Redesigning an antibody against a Streptomyces protein

The target is a galactose oxidase early set domain-containing protein from an unclassified Streptomyces.

Target sequence, whose residues carry no prefix: MSGVPRAAQRYASTFQVATTTPGRVSKAVLVAPITSTHSVDTSQRRLELPIASRSGNNLVLRTPQSAKDAPPGFYMVFLLDDKGVPSTAQWVQLSPGA

Starting antibody Fv, with heavy (H:) and light (L:) chains each numbered sequentially: VH: QVQLQQSRAELARPGASVKMSCKASGYTFTDALIQWVKQRPGQALEWIGYINPKDGDTKNNQKFKDKATLTADKSSSTAYMQLSSLTSDDSAVYYCARMYGPDTYWGQGTTLTVSS VL: DIVLTQSPAILSVTPGDSVSLSCRASQSVFVMLHWYQQRSHESPRLLITYAINLASGIPSRFSGNGSGTDFTLNINSVETEDFGMYFCQQLDDSPFTFGGGTKLEIK

Modelled complex:
């Protein structure tokens, strides 16, 4: 896995994630990686993201409503099936909007 | 490129203390945690703890609470681990490793030999 | 403390074989699990982050899967440079414990 997305994602918005099996995804979970800028407390490292839509080889996910739910920074988005098995992870950057 | 350069091998007597170093380069030192890991010959890895160089905060494995003290010096980009009250059980290779997002990079290890 | 049990302890194979190494956690760690390779007399090397993500510079013959308590590292078509020790580490709850390791050796 290399790099971060070219553009940061805003809060209270949406973004796309590629998957070959969008119909099999039951959950999307935002995971804070261990860094000096994120809490290492496990209860603050995970946040479920609502799935807004499924189409083709993509999902549209909703970002957190505000930085209170997830501080700005880099995260991994995991796509899980109905048994909690991850099939895809992608980097996303959350940035404050205007 | 990221590099963690650890201090040279140490020879110590029981009851003494040693302080090992882990000098970081190739990245911003305060952006990542530094963990410390013990490995006795032919054995598994044992987690000692980490330090957050940004604020000096540490998390230690309870087993090492009175054995290992973790510190960091921002000005030299160097993390330190002091081992106290040495016994033969402390003879091992000690690694520092950067914990950052998608990557973990390991130092080359420092061998400690404690002999009477 | 979360205990990680790796199996088998030793796996003897011929180059070109495909293998799977197991890491089982005593409680769920979600996806908070890394895999490392350690060749003789070397430092550990990161292979897989967060259960499924191939680390930078690692050949695509390595892959990881699983979540919760059961994790697998796969090596498709083992190469001679792959022999050595493999460890898992959980990063869900402190202390961030390691598994006992699997030795991959030439048959």
């Amino acid at each position: 896995m290399s790099g971060v997305p070219r553009a940061a994602q805003r809060y209270a918005s949406t973004f796309q994630v590629a998957t070959t099996t969008p119909g099999r995804v039951s959950k999307a979970v935002l995971v804070a990686p261990i860094t000096s800028t994120h809490s290492v407390d496990t209860s603050q490292r995970r946040l479920e993201l609502p799935i807004a839509s499924r189409s083709g080889n993509n999902l549209v996910l909703r970002t957190p409503q505000s930085a209170k739910d997830a501080p700005p920074g880099f995260y991994m988005v995991f796509l899980l099936d109905d048994k909690g098995v991850p099939s895809t992870a992608q980097w996303v950057q959350l940035s404050p909007g205007a | 490129q990221v590099q963690l350069q650890q201090s040279r091998a140490e020879l110590a007597r029981p009851g003494a203390s040693v302080k090992m170093s882990c000098k970081a380069s190739g990245y911003t030192f305060t952006d990542a945690l530094i963990q410390w890991v013990k490995q006795r010959p032919g054995q598994a890895l044992e987690w000692i703890g980490y330090i957050n160089p940004k604020d000096g905060d540490t998390k230690n494995n309870q087993k090492f609470k009175d054995k290992a003290t973790l510190t960091a010096d921002k000005s030299s980009s160097t993390a330190y681990m002091q081992l106290s009250s040495l016994t033969s059980d402390d003879s091992a290779v000690y690694y520092c490793a950067r914990m950052y997002g998608p990557d973990t990079y390991w130092g080359q290890g420092t061998t400690l030999t404690v002999s009477s | 403390d979360i205990v990680l049990t790796q199996s088998p302890a030793i796996l003897s194979v011929t180059p070109g074989d495909s293998v799977s190494l197991s890491c089982r956690a005593s409680q769920s760690v979600f996806v908070m699990l890394h895999w490392y390779q350690q060749r003789s007399h070397e430092s550990p090397r990161l292979l897989i982050t967060y259960a499924i993500n191939l680390a930078s510079g690692i050949p695509s013959r390595f892959s990881g899967n699983g979540s919760g308590t059961d994790f697998t590292l796969n090596i498709n078509s083992v190469e001679t440079e792959d022999f050595g020790m493999y460890f898992c580490q959980q990063l869900d709850d402190s202390p961030f414990t390691f598994g006992g390791g699997t030795k991959l050796e030439i048959k």

All structures and binding effects here are computer predictions, not measurements.

Does leucine in place of H:Gly101 leave binding intact? Result: No, it severely impairs predicted binding. The glycine, in CDR-H3, makes a backbone-to-backbone hydrogen bond with Ile34 in a target loop. With leucine there is no reliable pose, so contacts cannot explain the loss. The starting design remains the running best.

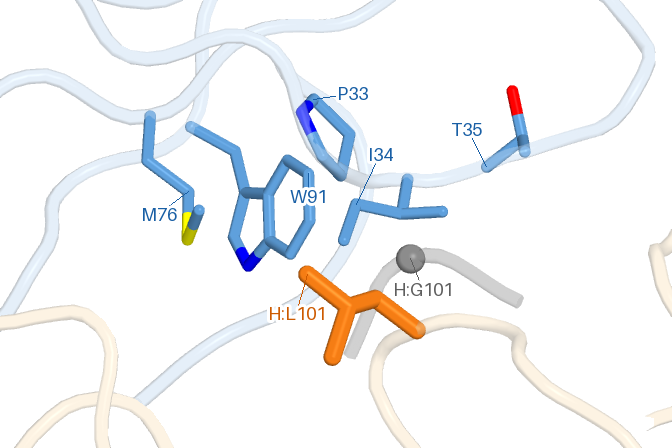
Leucine in place of H:Gly101 near Pro33, Ile34 and Thr35, with the old side chain gray, the new one orange and target residues blue. These views use one predicted model apiece and draw its polar contacts as dashes; the text follows the consensus of the predictions, so the two can differ.

Does glutamate in place of H:Pro102, with valine in place of L:Met32, leave binding unchanged? Result: No, predicted binding goes down sharply. The proline rests against Trp91 and the methionine against Val31, and the new complex cannot be placed with confidence. A charge may suit the tryptophan surface poorly, but either change could be responsible. Neither is kept.

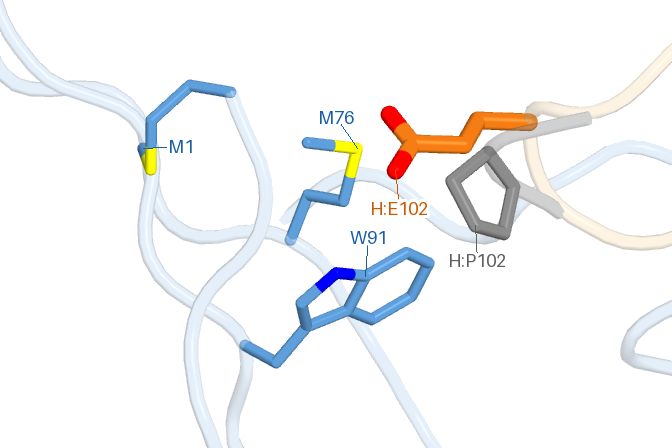
Glutamate in place of H:Pro102, with Met1, Met76 and Trp91.

If we put histidine in place of H:Tyr100 and arginine in place of L:Asn53, do we lose affinity? Result: No, predicted affinity stays about the same. The tyrosine packs against Thr35, whereas histidine only grazes Ile34. The asparagine lies against Met1, whereas arginine brushes Gly3, Ala89 and Trp91. L:Tyr50 also loses its hydrogen bond to the Ile34 backbone. These lighter contacts seem tolerable, but the running best stands.

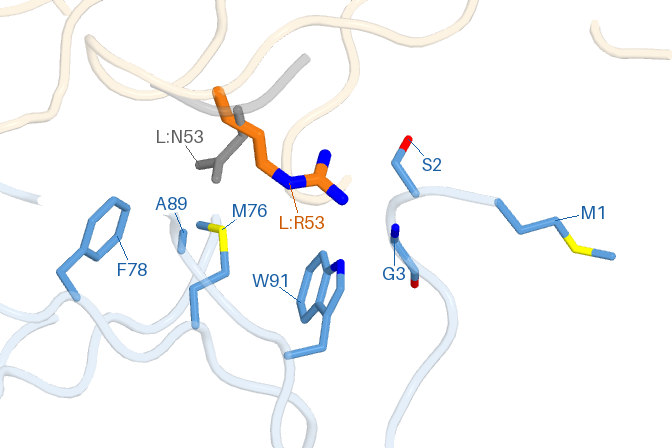
Arginine in place of L:Asn53, with Met1, Gly3, Ala89 and Trp91.

Does aspartate in place of H:Asn52 leave binding intact? Result: No, predicted binding is badly impaired, and no dependable pose emerges. This CDR-H2 asparagine sits against Ser36 and hydrogen-bonds to its backbone. Aspartate has nearly the same shape but is charged and cannot donate a hydrogen bond, which may be why it fares poorly. The asparagine stays.

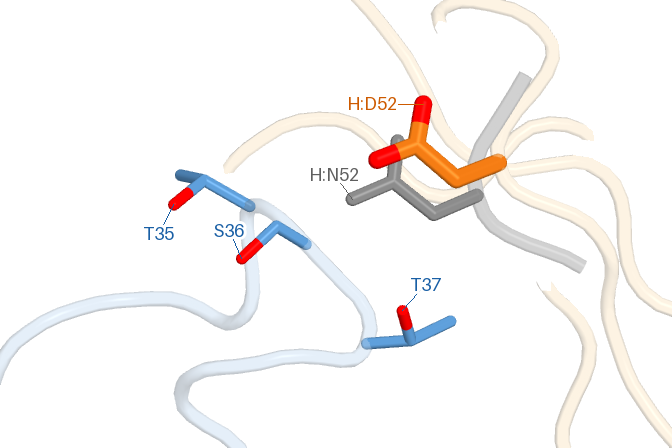
Aspartate in place of H:Asn52, with Thr35, Ser36 and Thr37.

Does alanine in place of H:Pro102, with glutamate in place of both L:Met32 and L:Asp92, leave binding unchanged? Result: No, predicted binding goes down. Alanine keeps the Trp91 contact, and L:Glu32 trades packing on Val31 for a salt bridge with Arg45. L:Glu92 retains the aspartate's backbone hydrogen bond to Arg45 and salt bridge with Arg46, and adds a bridge to Arg45. However, H:Thr30 and H:Asp31 lose hydrogen bonds to Ser36, and H:Leu33 leaves Ile34. The new charge pairs apparently fail to repay that looser grip, and the set is dropped.

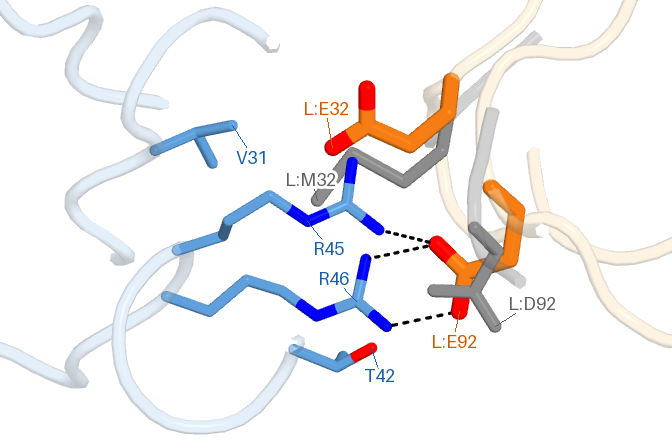
Glutamate in place of L:Asp92 and L:Met32, with Val31, Arg45 and Arg46.

If we put asparagine in place of H:Gly101, glutamate in place of L:Phe30 and leucine in place of L:Phe96, do we lose affinity? Result: Yes, predicted affinity falls steeply. Besides the glycine's bond to Ile34, the original has L:Phe30 against Val29, Arg46 and Leu80, and L:Phe96 against Ile34 and Val40. Removing these rings plausibly sacrifices hydrophobic packing, but there is no trustworthy pose and no way to divide the blame. None is kept.

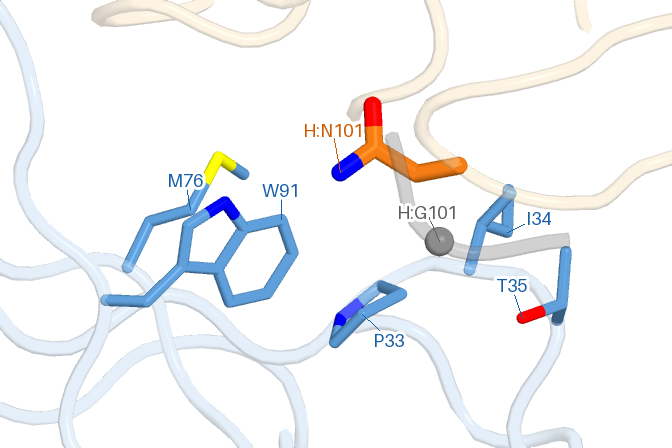
Asparagine in place of H:Gly101, with Pro33, Ile34 and Thr35.

Does glutamate in place of L:Met32, on its own, leave binding intact? Result: No, it impairs predicted binding. The methionine's packing on Val31 gives way to faint contact with Val31, Ala32 and Arg46, with no salt bridge. H:Thr30 and H:Asp31 again lose hydrogen bonds to Ser36, so this change alone can disturb the heavy chain's hold. The spot seems to prefer methionine's nonpolar chain, which stays.

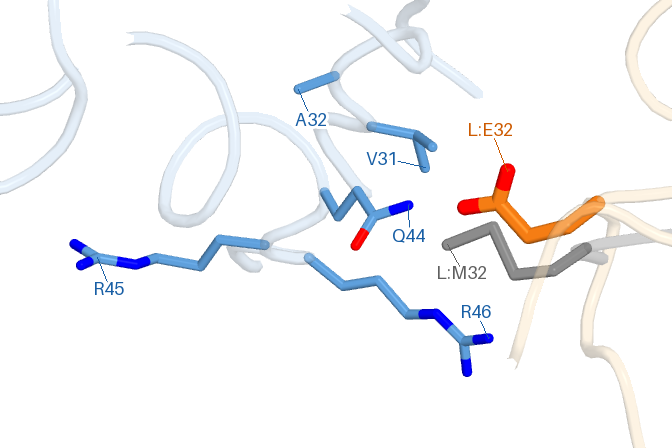
Glutamate in place of L:Met32, with Val31, Ala32, Arg45 and Arg46.

Does alanine in place of H:Pro102, on its own, leave binding unchanged? Result: No, predicted binding goes down. Alanine still meets Trp91, and L:Phe30 picks up Val31, but L:Tyr50 loses its hydrogen bond to Ile34. Proline's rigidity may help position the loop in this design. The starting design is still the running best.

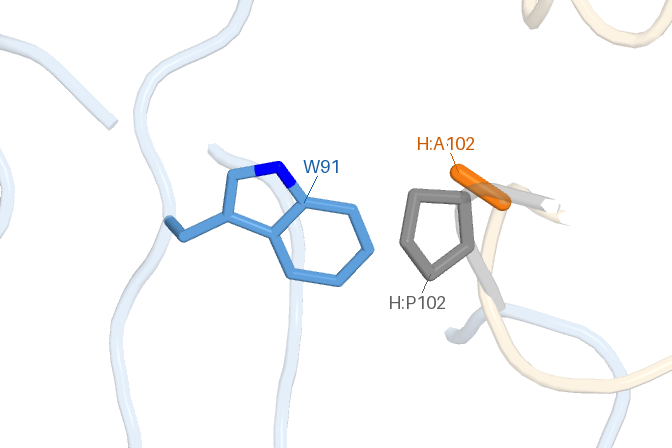
Alanine in place of H:Pro102, beside Trp91.

If we put arginine in place of H:Asp31, histidine in place of L:Tyr50 and tyrosine in place of L:Asp92, do we lose affinity? Result: Yes, predicted affinity falls a long way. The arginine merely skims Thr35, giving up the aspartate's hydrogen bonds to Ser36. Histidine keeps Met76 and Phe78 but loses Pro33 and the bond to Ile34. L:Tyr92 reaches Thr42 and retains the backbone bond to Arg45, but cannot form the Arg46 salt bridge. Any of these losses could contribute, and the changes are discarded.

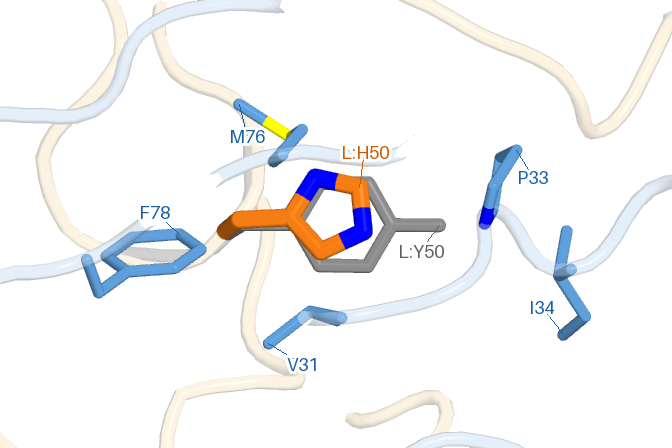
Histidine in place of L:Tyr50, with Pro33, Ile34, Met76 and Phe78.

Does serine in place of H:Asp55, with methionine in place of L:Asn53, leave binding intact? Result: Yes, and it improves predicted binding. Neither residue at H:55 touches the target consistently. In CDR-L2, methionine exchanges the asparagine's Met1 contact for packing on Met76, Ala89 and Trp91, a nonpolar patch on the target's strands that suits a flexible, greasy side chain. That is the likelier source of the gain, though it is not tested alone. H:Tyr50 loses Val40 and L:Val31 loses Pro86, yet this design becomes the running best.

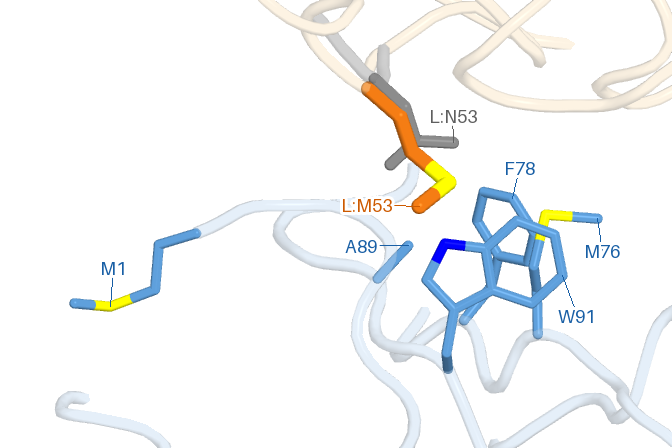
Methionine in place of L:Asn53, with Met1, Met76, Ala89 and Trp91.

Does glycine in place of H:Ala32, with leucine in place of H:Gly101 and glutamate in place of L:Asp92, leave binding unchanged? Result: No, predicted binding goes up. H:Gly32 just grazes Ser36, as the alanine did. H:Gly101 only brushes Trp91 in the running best, whereas leucine packs against Pro33, Thr35 and Trp91. The longer L:Glu92 keeps the old contacts and adds a salt bridge to Arg45. H:Asp31 loses a hydrogen bond to Ser36, and L:Met32 leaves Val31. The same leucine did badly in the starting design, so its effect evidently depends on the other changes. All three enter the new running best.

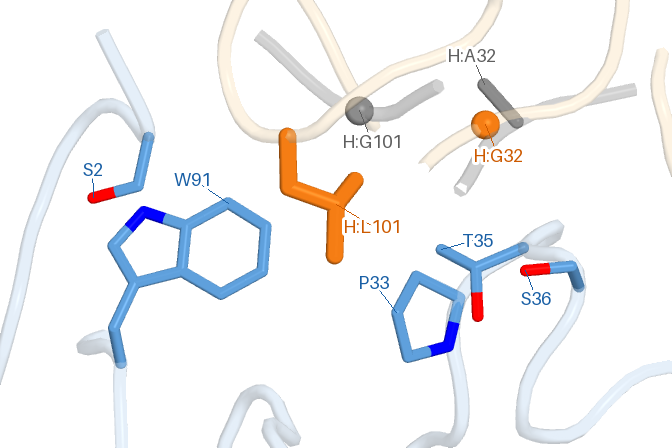
Leucine in place of H:Gly101 and glycine in place of H:Ala32, with Pro33, Thr35, Ser36 and Trp91.

If we put arginine in place of H:Lys54, do we lose affinity? Result: No, predicted affinity is essentially kept. The lysine has no lasting contact, and arginine only skims Ser36 and Thr37, while H:Gly32 gains a backbone hydrogen bond to Ser36. This peripheral position seems to accept either positive side chain. The lysine stays.

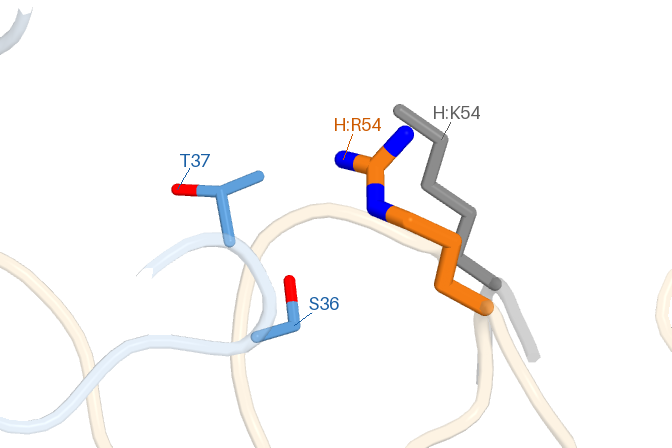
Arginine in place of H:Lys54, with Ser36 and Thr37.

Does histidine in place of H:Asn52, with methionine in place of L:Val31, leave binding intact? Result: No, predicted binding is greatly impaired. The asparagine touches Ser36 only lightly here, and histidine packs on Val40 instead. Methionine keeps the valine's Phe78 contact and adds Pro86. But L:Phe30 loses Leu80 and L:Tyr50 loses its bond to Ile34, suggesting that one or both larger side chains displace useful neighbours. Neither is kept.

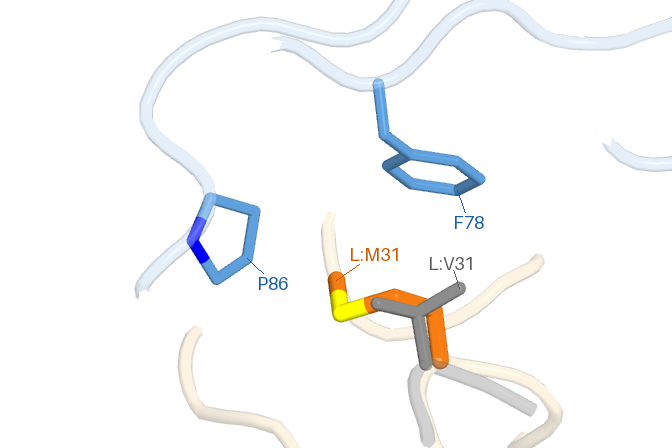
Methionine in place of L:Val31, with Phe78 and Pro86.

Does threonine in place of H:Tyr50, with tyrosine in place of L:Phe30 and serine in place of L:Ile52, leave binding unchanged? Result: No, predicted binding drops sharply, and the pose becomes uncertain. In the running best, H:Tyr50 has no stable contact, L:Phe30 lies against Val31, Arg46 and Leu80, and L:Ile52 covers Phe78, Pro86, Thr88 and Ala89. Small, polar serine is a plausible culprit on that mostly nonpolar surface, but the changes cannot be separated. The running best stands.

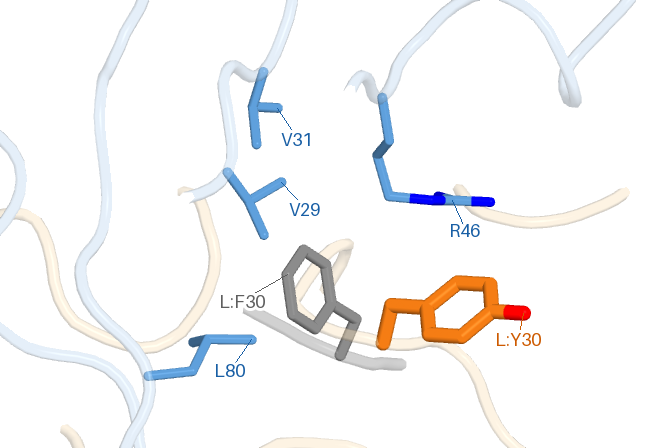
Tyrosine in place of L:Phe30, with Val29, Val31, Arg46 and Leu80.

If we put alanine in place of H:Pro102 in the current running best, do we lose affinity? Result: No, we gain predicted affinity. Alanine keeps the Trp91 contact, while H:Leu101 gains a backbone-to-backbone hydrogen bond with Ile34, H:Tyr100 settles on Thr35 and L:Tyr50 on Phe78. This change hurt in the starting design. With leucine next door, a less constrained backbone may let CDR-H3 fit more closely. The alanine is kept.

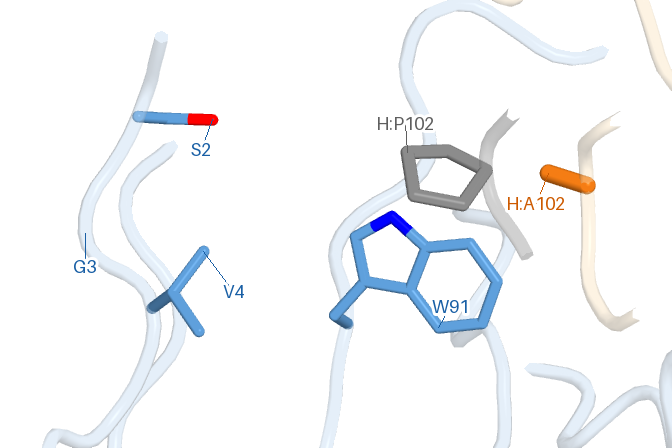
Alanine in place of H:Pro102, with Ser2, Gly3, Val4 and Trp91.

That design is the best overall, with a confidently modelled interface and far better predicted binding than the start. Its changed residues are H:Gly32, H:Ser55, H:Leu101, H:Ala102, L:Met53 and L:Glu92.

Final sequence: VH: QVQLQQSRAELARPGASVKMSCKASGYTFTDGLIQWVKQRPGQALEWIGYINPKSGDTKNNQKFKDKATLTADKSSSTAYMQLSSLTSDDSAVYYCARMYLADTYWGQGTTLTVSS VL: DIVLTQSPAILSVTPGDSVSLSCRASQSVFVMLHWYQQRSHESPRLLITYAIMLASGIPSRFSGNGSGTDFTLNINSVETEDFGMYFCQQLEDSPFTFGGGTKLEIK

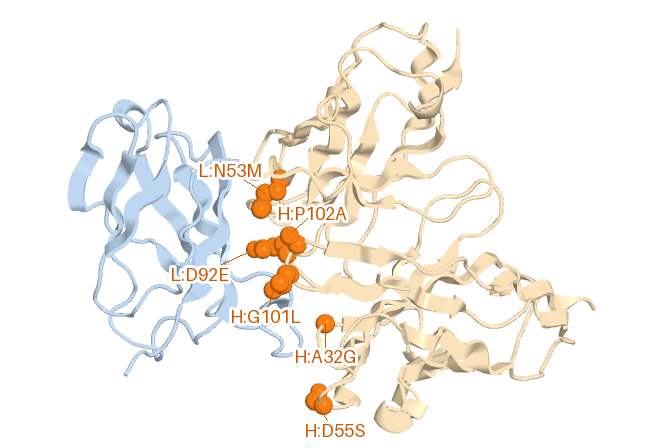
The final complex, with the target pale blue, the binder pale orange and the side chains that differ from the start as orange spheres.

So what does this target want? The predictions favor a close hold on its loop from Pro33 to Ser36, with hydrogen bonds from H:Thr30 and H:Asn52 to Ser36, and from L:Tyr50 and the H:Leu101 backbone to Ile34. H:Leu33, H:Met99 and H:Tyr100 pack around them. On the target's strands they favor nonpolar side chains: L:Phe30 on Val29, Val31 and Leu80, L:Tyr50 and L:Ile52 on Phe78, and L:Met53 and H:Ala102 on Trp91. An acidic side chain at L:92 suits Arg45 and Arg46.

The predictions argue against acids at H:52 and L:32, and against combinations that strip hydrophobic packing or gain contacts at the expense of the loop hydrogen bonds. They favor leucine at H:101 and alanine at H:102 only alongside the other retained changes, since each lowers predicted binding when made alone in the starting design.